# Shaping a minibinder against a STAS/SEC14 domain protein

The target is a STAS/SEC14 domain-containing protein from Flavobacteriaceae.

Target sequence: MSKPVLESYLSTQILKTYNFKIGDFYFFENFIVVEYAENIVVSMDVLQTIKKIVMQHFPNNKPFGIIVNKIHPFNTVPTDAMKLEKEAPNLVVTAVVSEDFTQTVNFDLENHFFKQINRRLFSNLEEAEKWVNEKIETKKGSLN

Starting binder: NLAYLRFFFAQLSADELRSLARAFGMDDLLEEEEDAAGEDGDSEPAFRRRLRRRMFRAMARRYFNQ

In silico complex, binder last:
């Protein structure tokens, strides 16, 4: 079972929190942690809501990453997610965190539809954050 | 979880199913369904439904002992 971000070492680093019916969104300097609510369907409508807030927090093509912390079961329409992530050119990487071993199969199936975004599965938040920050710093260096 | 797997395949178009089948080593299954559809003159929705069902079953057997 993934640990919620509020029960983790990251809790003291949160800059902004949004609590929606669809889930909780925690903004950090270089990334967002998303914890979707139980049994929601992540589709175009959900993702459009998130896009507006993300653009406000990471303006002017500021590089950022996403960490999806799977603390509850939910479904995703992967082709909707792929379309919207392609529309965010400053999204560098997406990390998925789950301790459920069956998520490897789900991750591989979803990943088939993400051709240009680096995505990786982790068992804990610490390794996910480390990887995301590394990739963001590399991206910042290449933009100069 | 079989519920997620069933939901996932239900979202895919025929072309997306074809692409997935090739990536996950279900080429023989895809070819069989393409051949059958050509012989019967099946509509794209009918072809999609059969392909989806077969791919779901193949994945369920391979990864979830179903």

All structures and effects on binding described here come from a computer model's assessment of the interface, and none has been measured.

## Binder helices 1 and 2

Step 1. The binder's Tyr4 rests against target Asn75, Asn106 and Glu110, hydrogen bonding to the last. Its Leu12 meets target Phe113, and its Ala23 grazes target His112. What does Y4W/L12V/A23I do?

Result: Predicted affinity decreases sharply, and the binder cannot be reliably placed. No single mutation can be blamed. The starting design remains the incumbent, the best so far, on which each step builds.

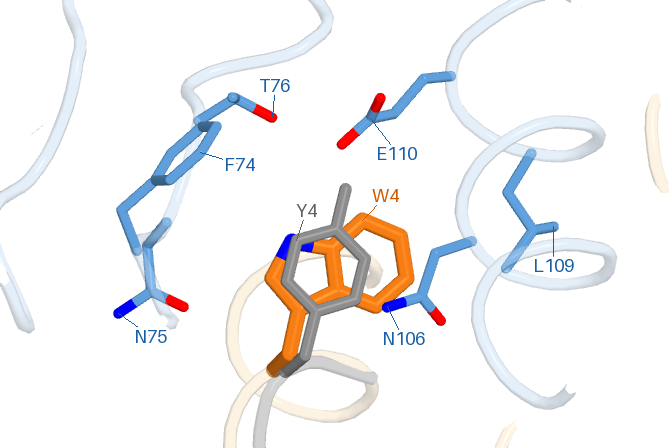
Y4W near target Asn75, Asn106 and Glu110, with the old side chain gray, the new one orange and target residues blue. Only one of the repeated predictions is pictured each time, with dashes for its possible hydrogen bonds; some don't hold up in repeat predictions, and the text doesn't count them.

Step 2. Binder Phe7 touches target Val41, Asn75 and Val77, binder Glu16 touches target Phe113, and binder Leu20 touches target Leu109 and His112. How does F7M/E16W/L20S fare?

Result: It is a far poorer predicted binder, with no dependable bound structure. Losing a ring at 7 and a hydrophobic side chain at 20 may remove too much packing.

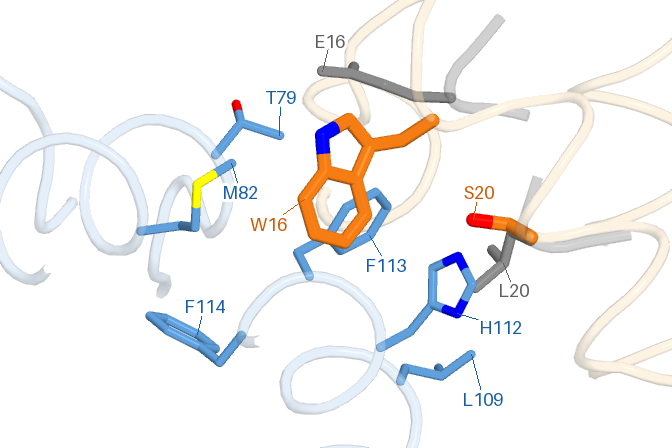
E16W and L20S, laid onto the incumbent's pose near target Leu109, His112 and Phe113.

Step 3. Next to Phe7, the binder's Phe8 contacts target Pro78, Leu109, Glu110 and Phe113. In helix 2, its Phe24 contacts target Asp108 and Leu109. What follows from F7T/F8W/F24A?

Result: The set is predicted to diminish binding greatly, and the docking is uncertain. Two side chains shrink while one grows, so gaps and crowding are both possible.

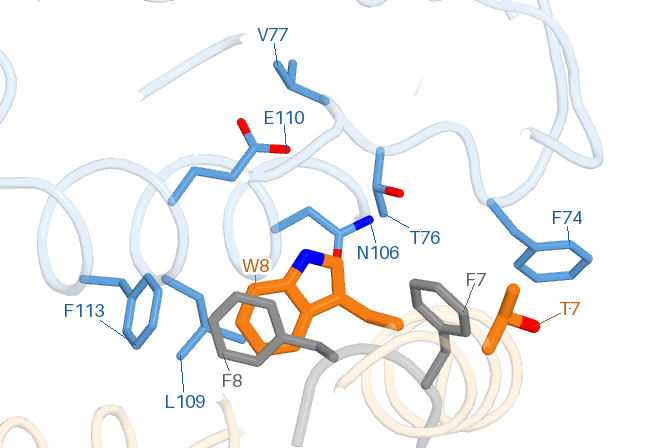
F8W and F7T near target Val77, Leu109 and Phe113.

Step 4. Binder Phe8, Leu20 and Phe24 all meet target Leu109. What happens with F8I/L20T/F24I?

Result: These mutations are predicted to be very harmful, leaving no trustworthy complex. All three new side chains branch near the backbone, which may shorten their reach and strain the helices.

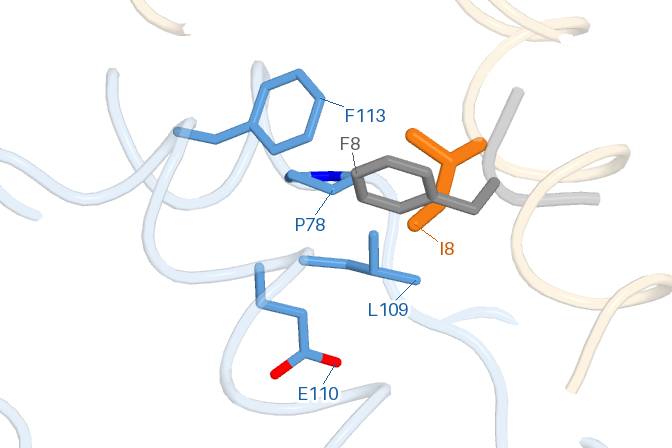
F8I near target Pro78, Leu109, Glu110 and Phe113.

## Helix 1 beside target Asn75

Step 5. Binder Tyr4 offers both a packing ring and a hydrogen bond to target Glu110. What does Y4N change?

Result: The mutation is predicted to be harmless, with no real gain, so the incumbent stays. Asn4 hydrogen bonds to target Asn75, Gln103 and the backbone of Phe74, and through its own backbone to target Asn106. Binder Phe9 also reaches target Leu109. These contacts plausibly make up for the ring.

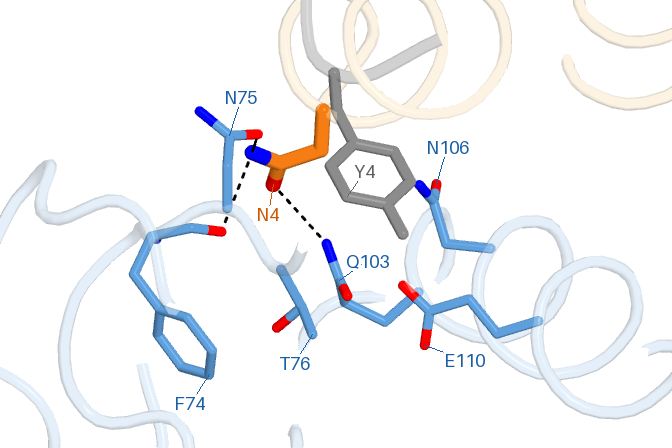
Y4N near target Phe74, Asn75, Gln103 and Asn106.

Step 6. Binder Tyr4 still lies against target Asn75, Asn106 and Glu110. What about a larger ring, with Y4W alone?

Result: Predicted affinity increases, and this design becomes the incumbent. Trp4 keeps those packing partners and adds target Leu109, although the Glu110 hydrogen bond goes and binder Phe64 leaves target Thr102. Covering more hydrophobic surface probably outweighs both losses. The setback in step 1 therefore seems to involve L12V, A23I or both.

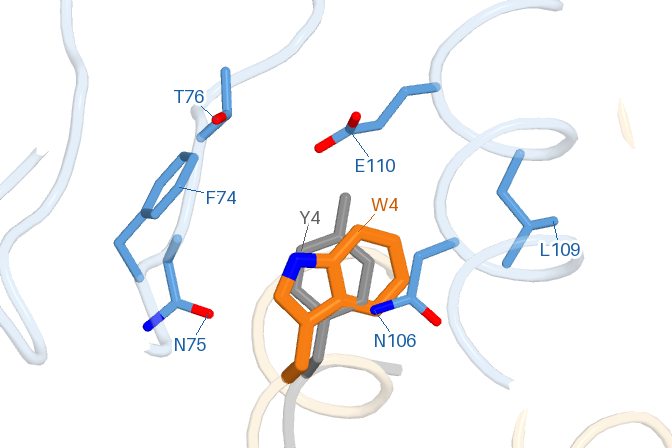
Y4W near target Asn75, Asn106, Leu109 and Glu110.

Step 7. Binder Trp4 now spans target Asn75, Asn106, Leu109 and Glu110. How does a positive charge, W4K, compare?

Result: It is predicted to diminish binding severely, and no clear binding mode emerges. Despite the nearby glutamate, lysine presumably replaces neither the packing of a ring nor the hydrogen bond network of asparagine.

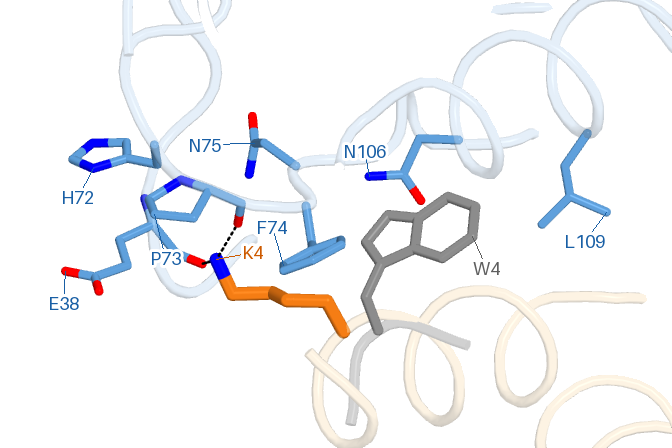
W4K near target Phe74, Asn75, Asn106 and Leu109.

Step 8. Binder Phe7 lies against the target loop residues Val41, Asn75 and Val77. What is the effect of F7L?

Result: Predicted affinity is about unchanged, and the incumbent keeps Phe7. Of those partners, Leu7 retains only Asn75. However, binder Gln11 now meets target Pro78 and hydrogen bonds to the backbone of target Thr76, while binder Leu20 reaches target Phe113. These gains may offset the smaller side chain.

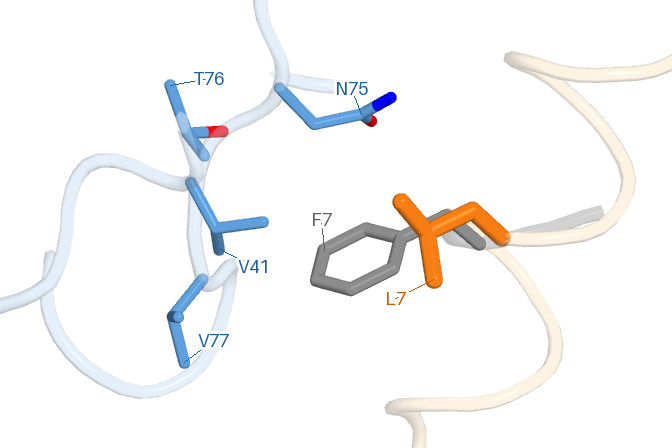
F7L near target Val41, Asn75, Thr76 and Val77.

## Around target Leu109, His112 and Phe113

Step 9. Binder Trp4 and Phe8 share target Leu109 and Glu110, while binder Ala23 just brushes target His112. Where does W4K/F8Y/A23G lead?

Result: This is a much poorer predicted binder. Lys4 hydrogen bonds to the backbone of target Phe74 but lacks the tryptophan's packing. Binder Tyr8 misses target Phe113, and binder Phe7 loses target Val77. Added contacts from binder Ser19, Leu20 and Phe64 do not compensate. Given step 7, W4K is the leading suspect.

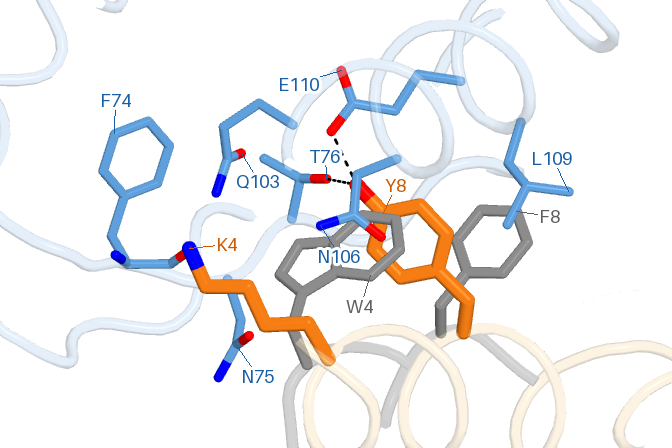
F8Y and W4K near target Phe74, Asn75, Leu109 and Glu110.

Step 10. In binder helix 2, Glu16 touches target Phe113, Ser19 hydrogen bonds to target His112, and Leu20 meets target Leu109 and His112. What comes of E16Q/S19D/L20Y?

Result: Predicted affinity decreases steeply. Asp19 keeps the hydrogen bond, and Tyr20 adds target Phe113 and a hydrogen bond to the backbone of target Leu109. Gln16 only skims the target, and binder Phe7 loses target Val77. This mixed picture does not explain so large a drop.

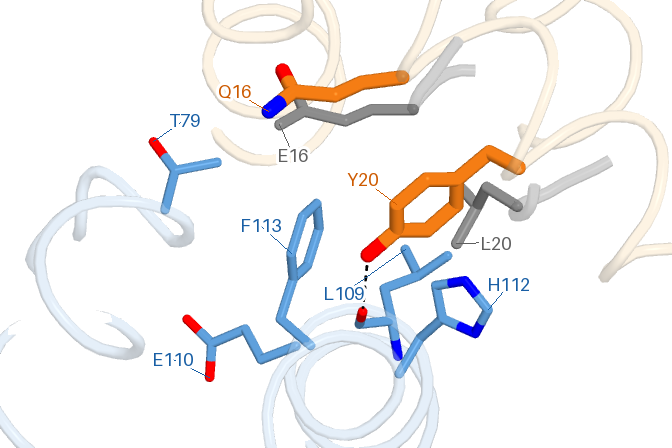
L20Y and E16Q near target Thr79, Leu109, His112 and Phe113.

Step 11. Binder Phe8 sits among target Pro78, Leu109, Glu110 and Phe113. Binder Glu16 also touches Phe113, and binder Phe24 covers target Asp108 and Leu109. How does F8Y/E16N/F24Y fare?

Result: It is predicted to boost binding greatly, and all three mutations join Trp4 in the new incumbent. Tyr8 gives up target Glu110 but hydrogen bonds to the backbone of target Leu109. Asn16 keeps target Phe113, Tyr24 keeps only target Leu109, and binder Gln11 gains target Pro78. The new hydrogen bond may anchor the ring, though this step cannot apportion credit.

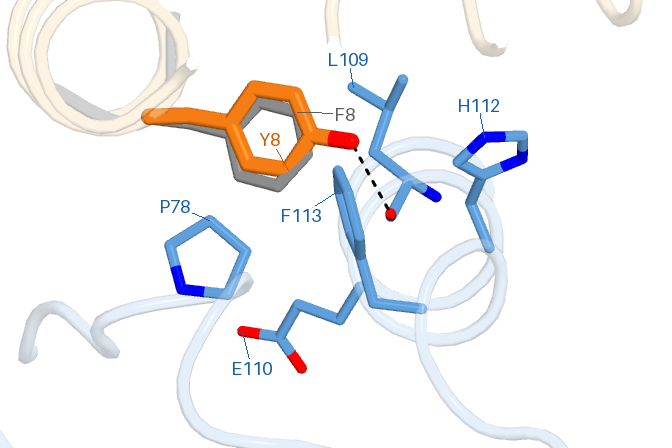
F8Y near target Pro78, Leu109 and Phe113.

## Binder helix 4

Step 12. Binder Met59 leans on target Leu109, next to the acidic Asp108. What does M59K do?

Result: The mutation is predicted to be very harmful. Lys59 forms a salt bridge with target Asp108 and touches target Val105, but leaves Leu109, and the binder shifts. Binder Phe7 loses target Val77, binder Tyr8 loses target Phe113, and binder Tyr63 trades target Val105 for Phe101. The salt bridge apparently cannot repay the disturbed packing.

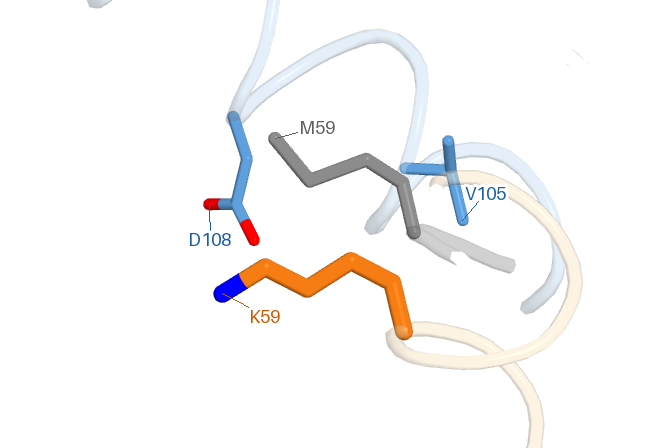
M59K near target Val105 and Asp108, with the old binder laid onto the new pose.

## The aromatic residues and their neighbors

Step 13. Binder Tyr8 nestles among target Pro78, Leu109 and Phe113. What happens with Y8E?

Result: Predicted affinity decreases drastically, with no credible placement of the binder. A charged carboxylate probably suits these hydrophobic neighbors poorly, and it cannot ordinarily donate a hydrogen bond as tyrosine can.

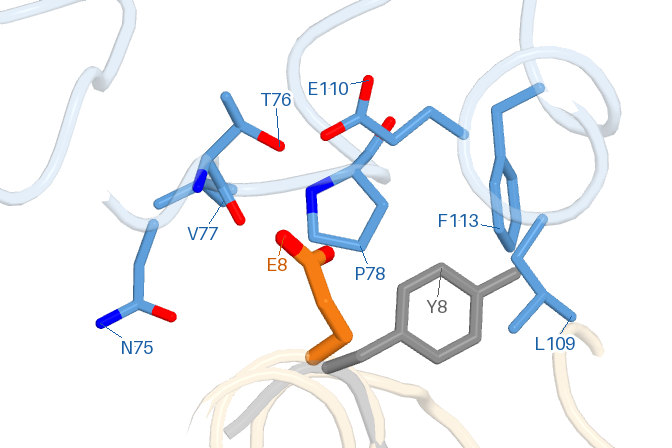
Y8E, laid onto the incumbent's pose near target Pro78, Leu109 and Phe113.

Step 14. Binder Ala23 makes only glancing contact with target His112. What is the effect of A23V?

Result: The variant is a far poorer predicted binder, and its position on the target is unresolved. So light a contact does not explain this. Valine may crowd the site or destabilize helix 2, as isoleucine may in step 1.

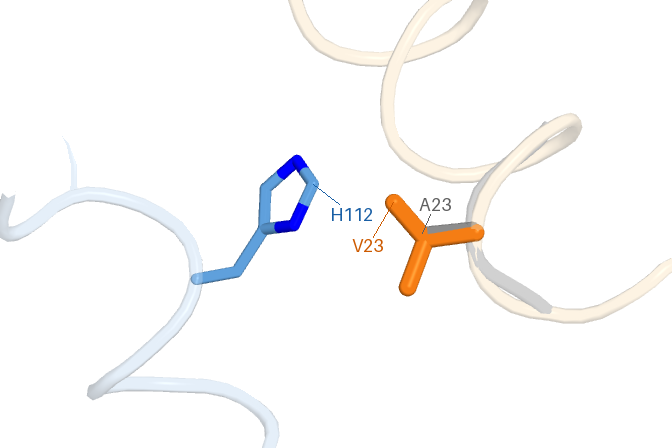
A23V, laid onto the incumbent's pose beside target His112.

Step 15. Binder Tyr8 and Tyr24 both touch target Leu109, and binder Ser19 hydrogen bonds to target His112. What follows from Y8V/S19Q/Y24V?

Result: The combination is predicted to diminish binding heavily, yielding no reliable complex. Replacing two rings with short valines could uncover Leu109, though the three effects cannot be separated.

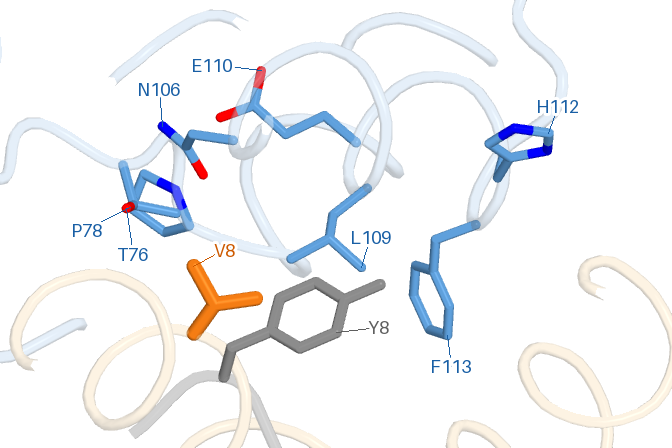
Y8V near target Pro78, Leu109 and Phe113.

Step 16. Binder Phe7 still contacts target Val41, Asn75 and Val77. How does F7Q compare?

Result: It is predicted to be highly harmful, and the bound arrangement is in doubt. Since leucine is tolerated in step 8, this position probably needs hydrophobic character more than a ring as such.

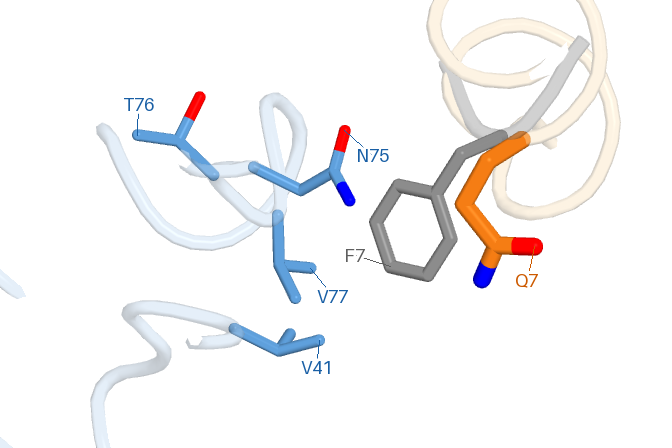
F7Q, laid onto the incumbent's pose near target Val41, Asn75 and Val77.

Step 17. Binder Tyr8 touches target Pro78, Leu109 and Phe113 and hydrogen bonds to the Leu109 backbone. What happens when Y8F removes its hydroxyl?

Result: Predicted affinity decreases sharply. Phe8 contacts target Leu109, Glu110 and Phe113, but loses the hydrogen bond and target Pro78, while binder Phe7 loses target Val77. This reversal isolates the hydroxyl as important in this design, probably because it holds helix 1 in position. The contributions of binder Asn16 and Tyr24 remain unknown.

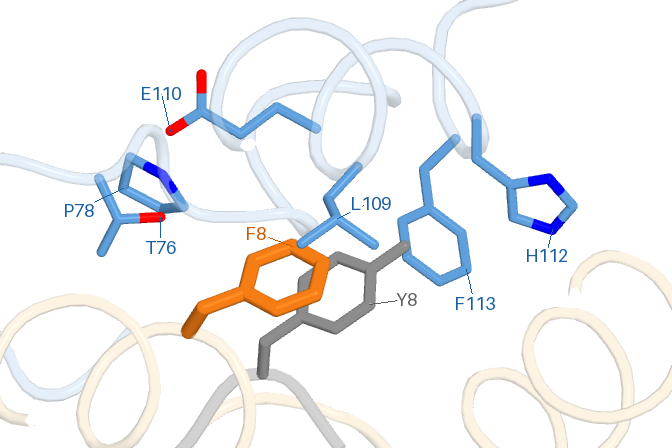
Y8F near target Pro78, Leu109, Glu110 and Phe113.

Step 18. Binder Trp4 lies across target Asn75, Asn106, Leu109 and Glu110. What does W4R do?

Result: This is a much poorer predicted binder, without a convincing docked structure. Together with the lysine variants, it suggests that long, positively charged side chains suit this site badly.

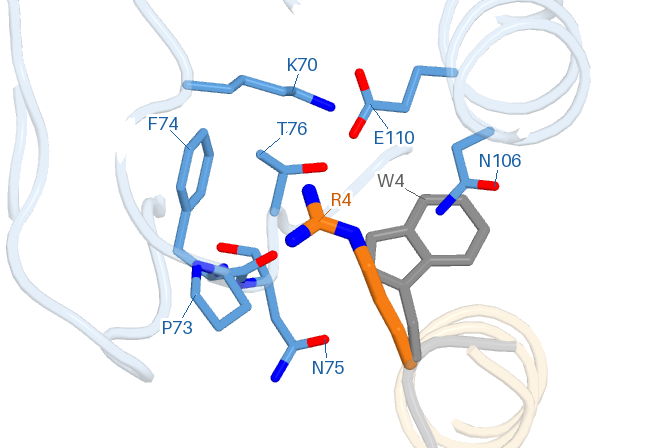
W4R, laid onto the incumbent's pose near target Asn75, Asn106 and Glu110.

## The whole interface

The best design overall comes from step 11. It carries Y4W/F8Y/E16N/F24Y and is a far better predicted binder than the start.

Final binder: NLAWLRFYFAQLSADNLRSLARAYGMDDLLEEEEDAAGEDGDSEPAFRRRLRRRMFRAMARRYFNQ

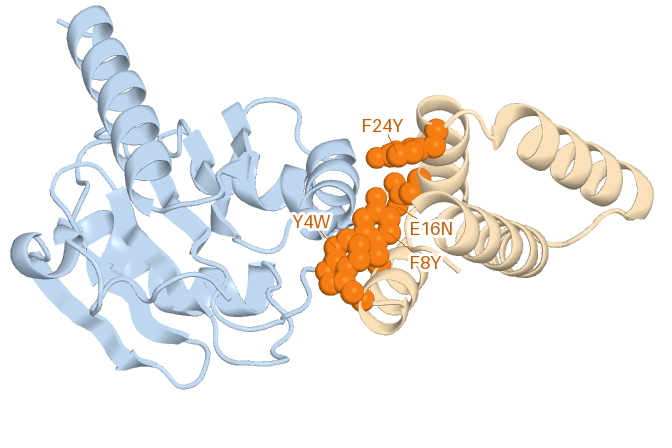
The whole final complex, with the target pale blue, the binder pale orange and side chains that differ from the start as orange spheres.

The predictions favor a binder that covers the target's helical Leu109 and Phe113 while reaching the loop from Asn75 to Pro78. Binder helix 1 carries the clearest preferences: tryptophan at 4 to span loop and helix, a hydrophobic residue such as phenylalanine or leucine at 7, and tyrosine at 8 to combine packing with a hydrogen bond to the target backbone. Asparagine at 4 is predicted to match tyrosine, but only tryptophan improves on it.

Elsewhere on the binder, the predictions favor keeping the small Ala23 and the nonpolar Met59. Its Leu12, Asn16, Ser19, Leu20 and Tyr24 line the target helix, though none is tested alone. The changes to avoid, according to the predictions, are positive charge at 4 or 59, glutamine at 7, an acid or the loss of the hydroxyl at 8, and a branched side chain at 23.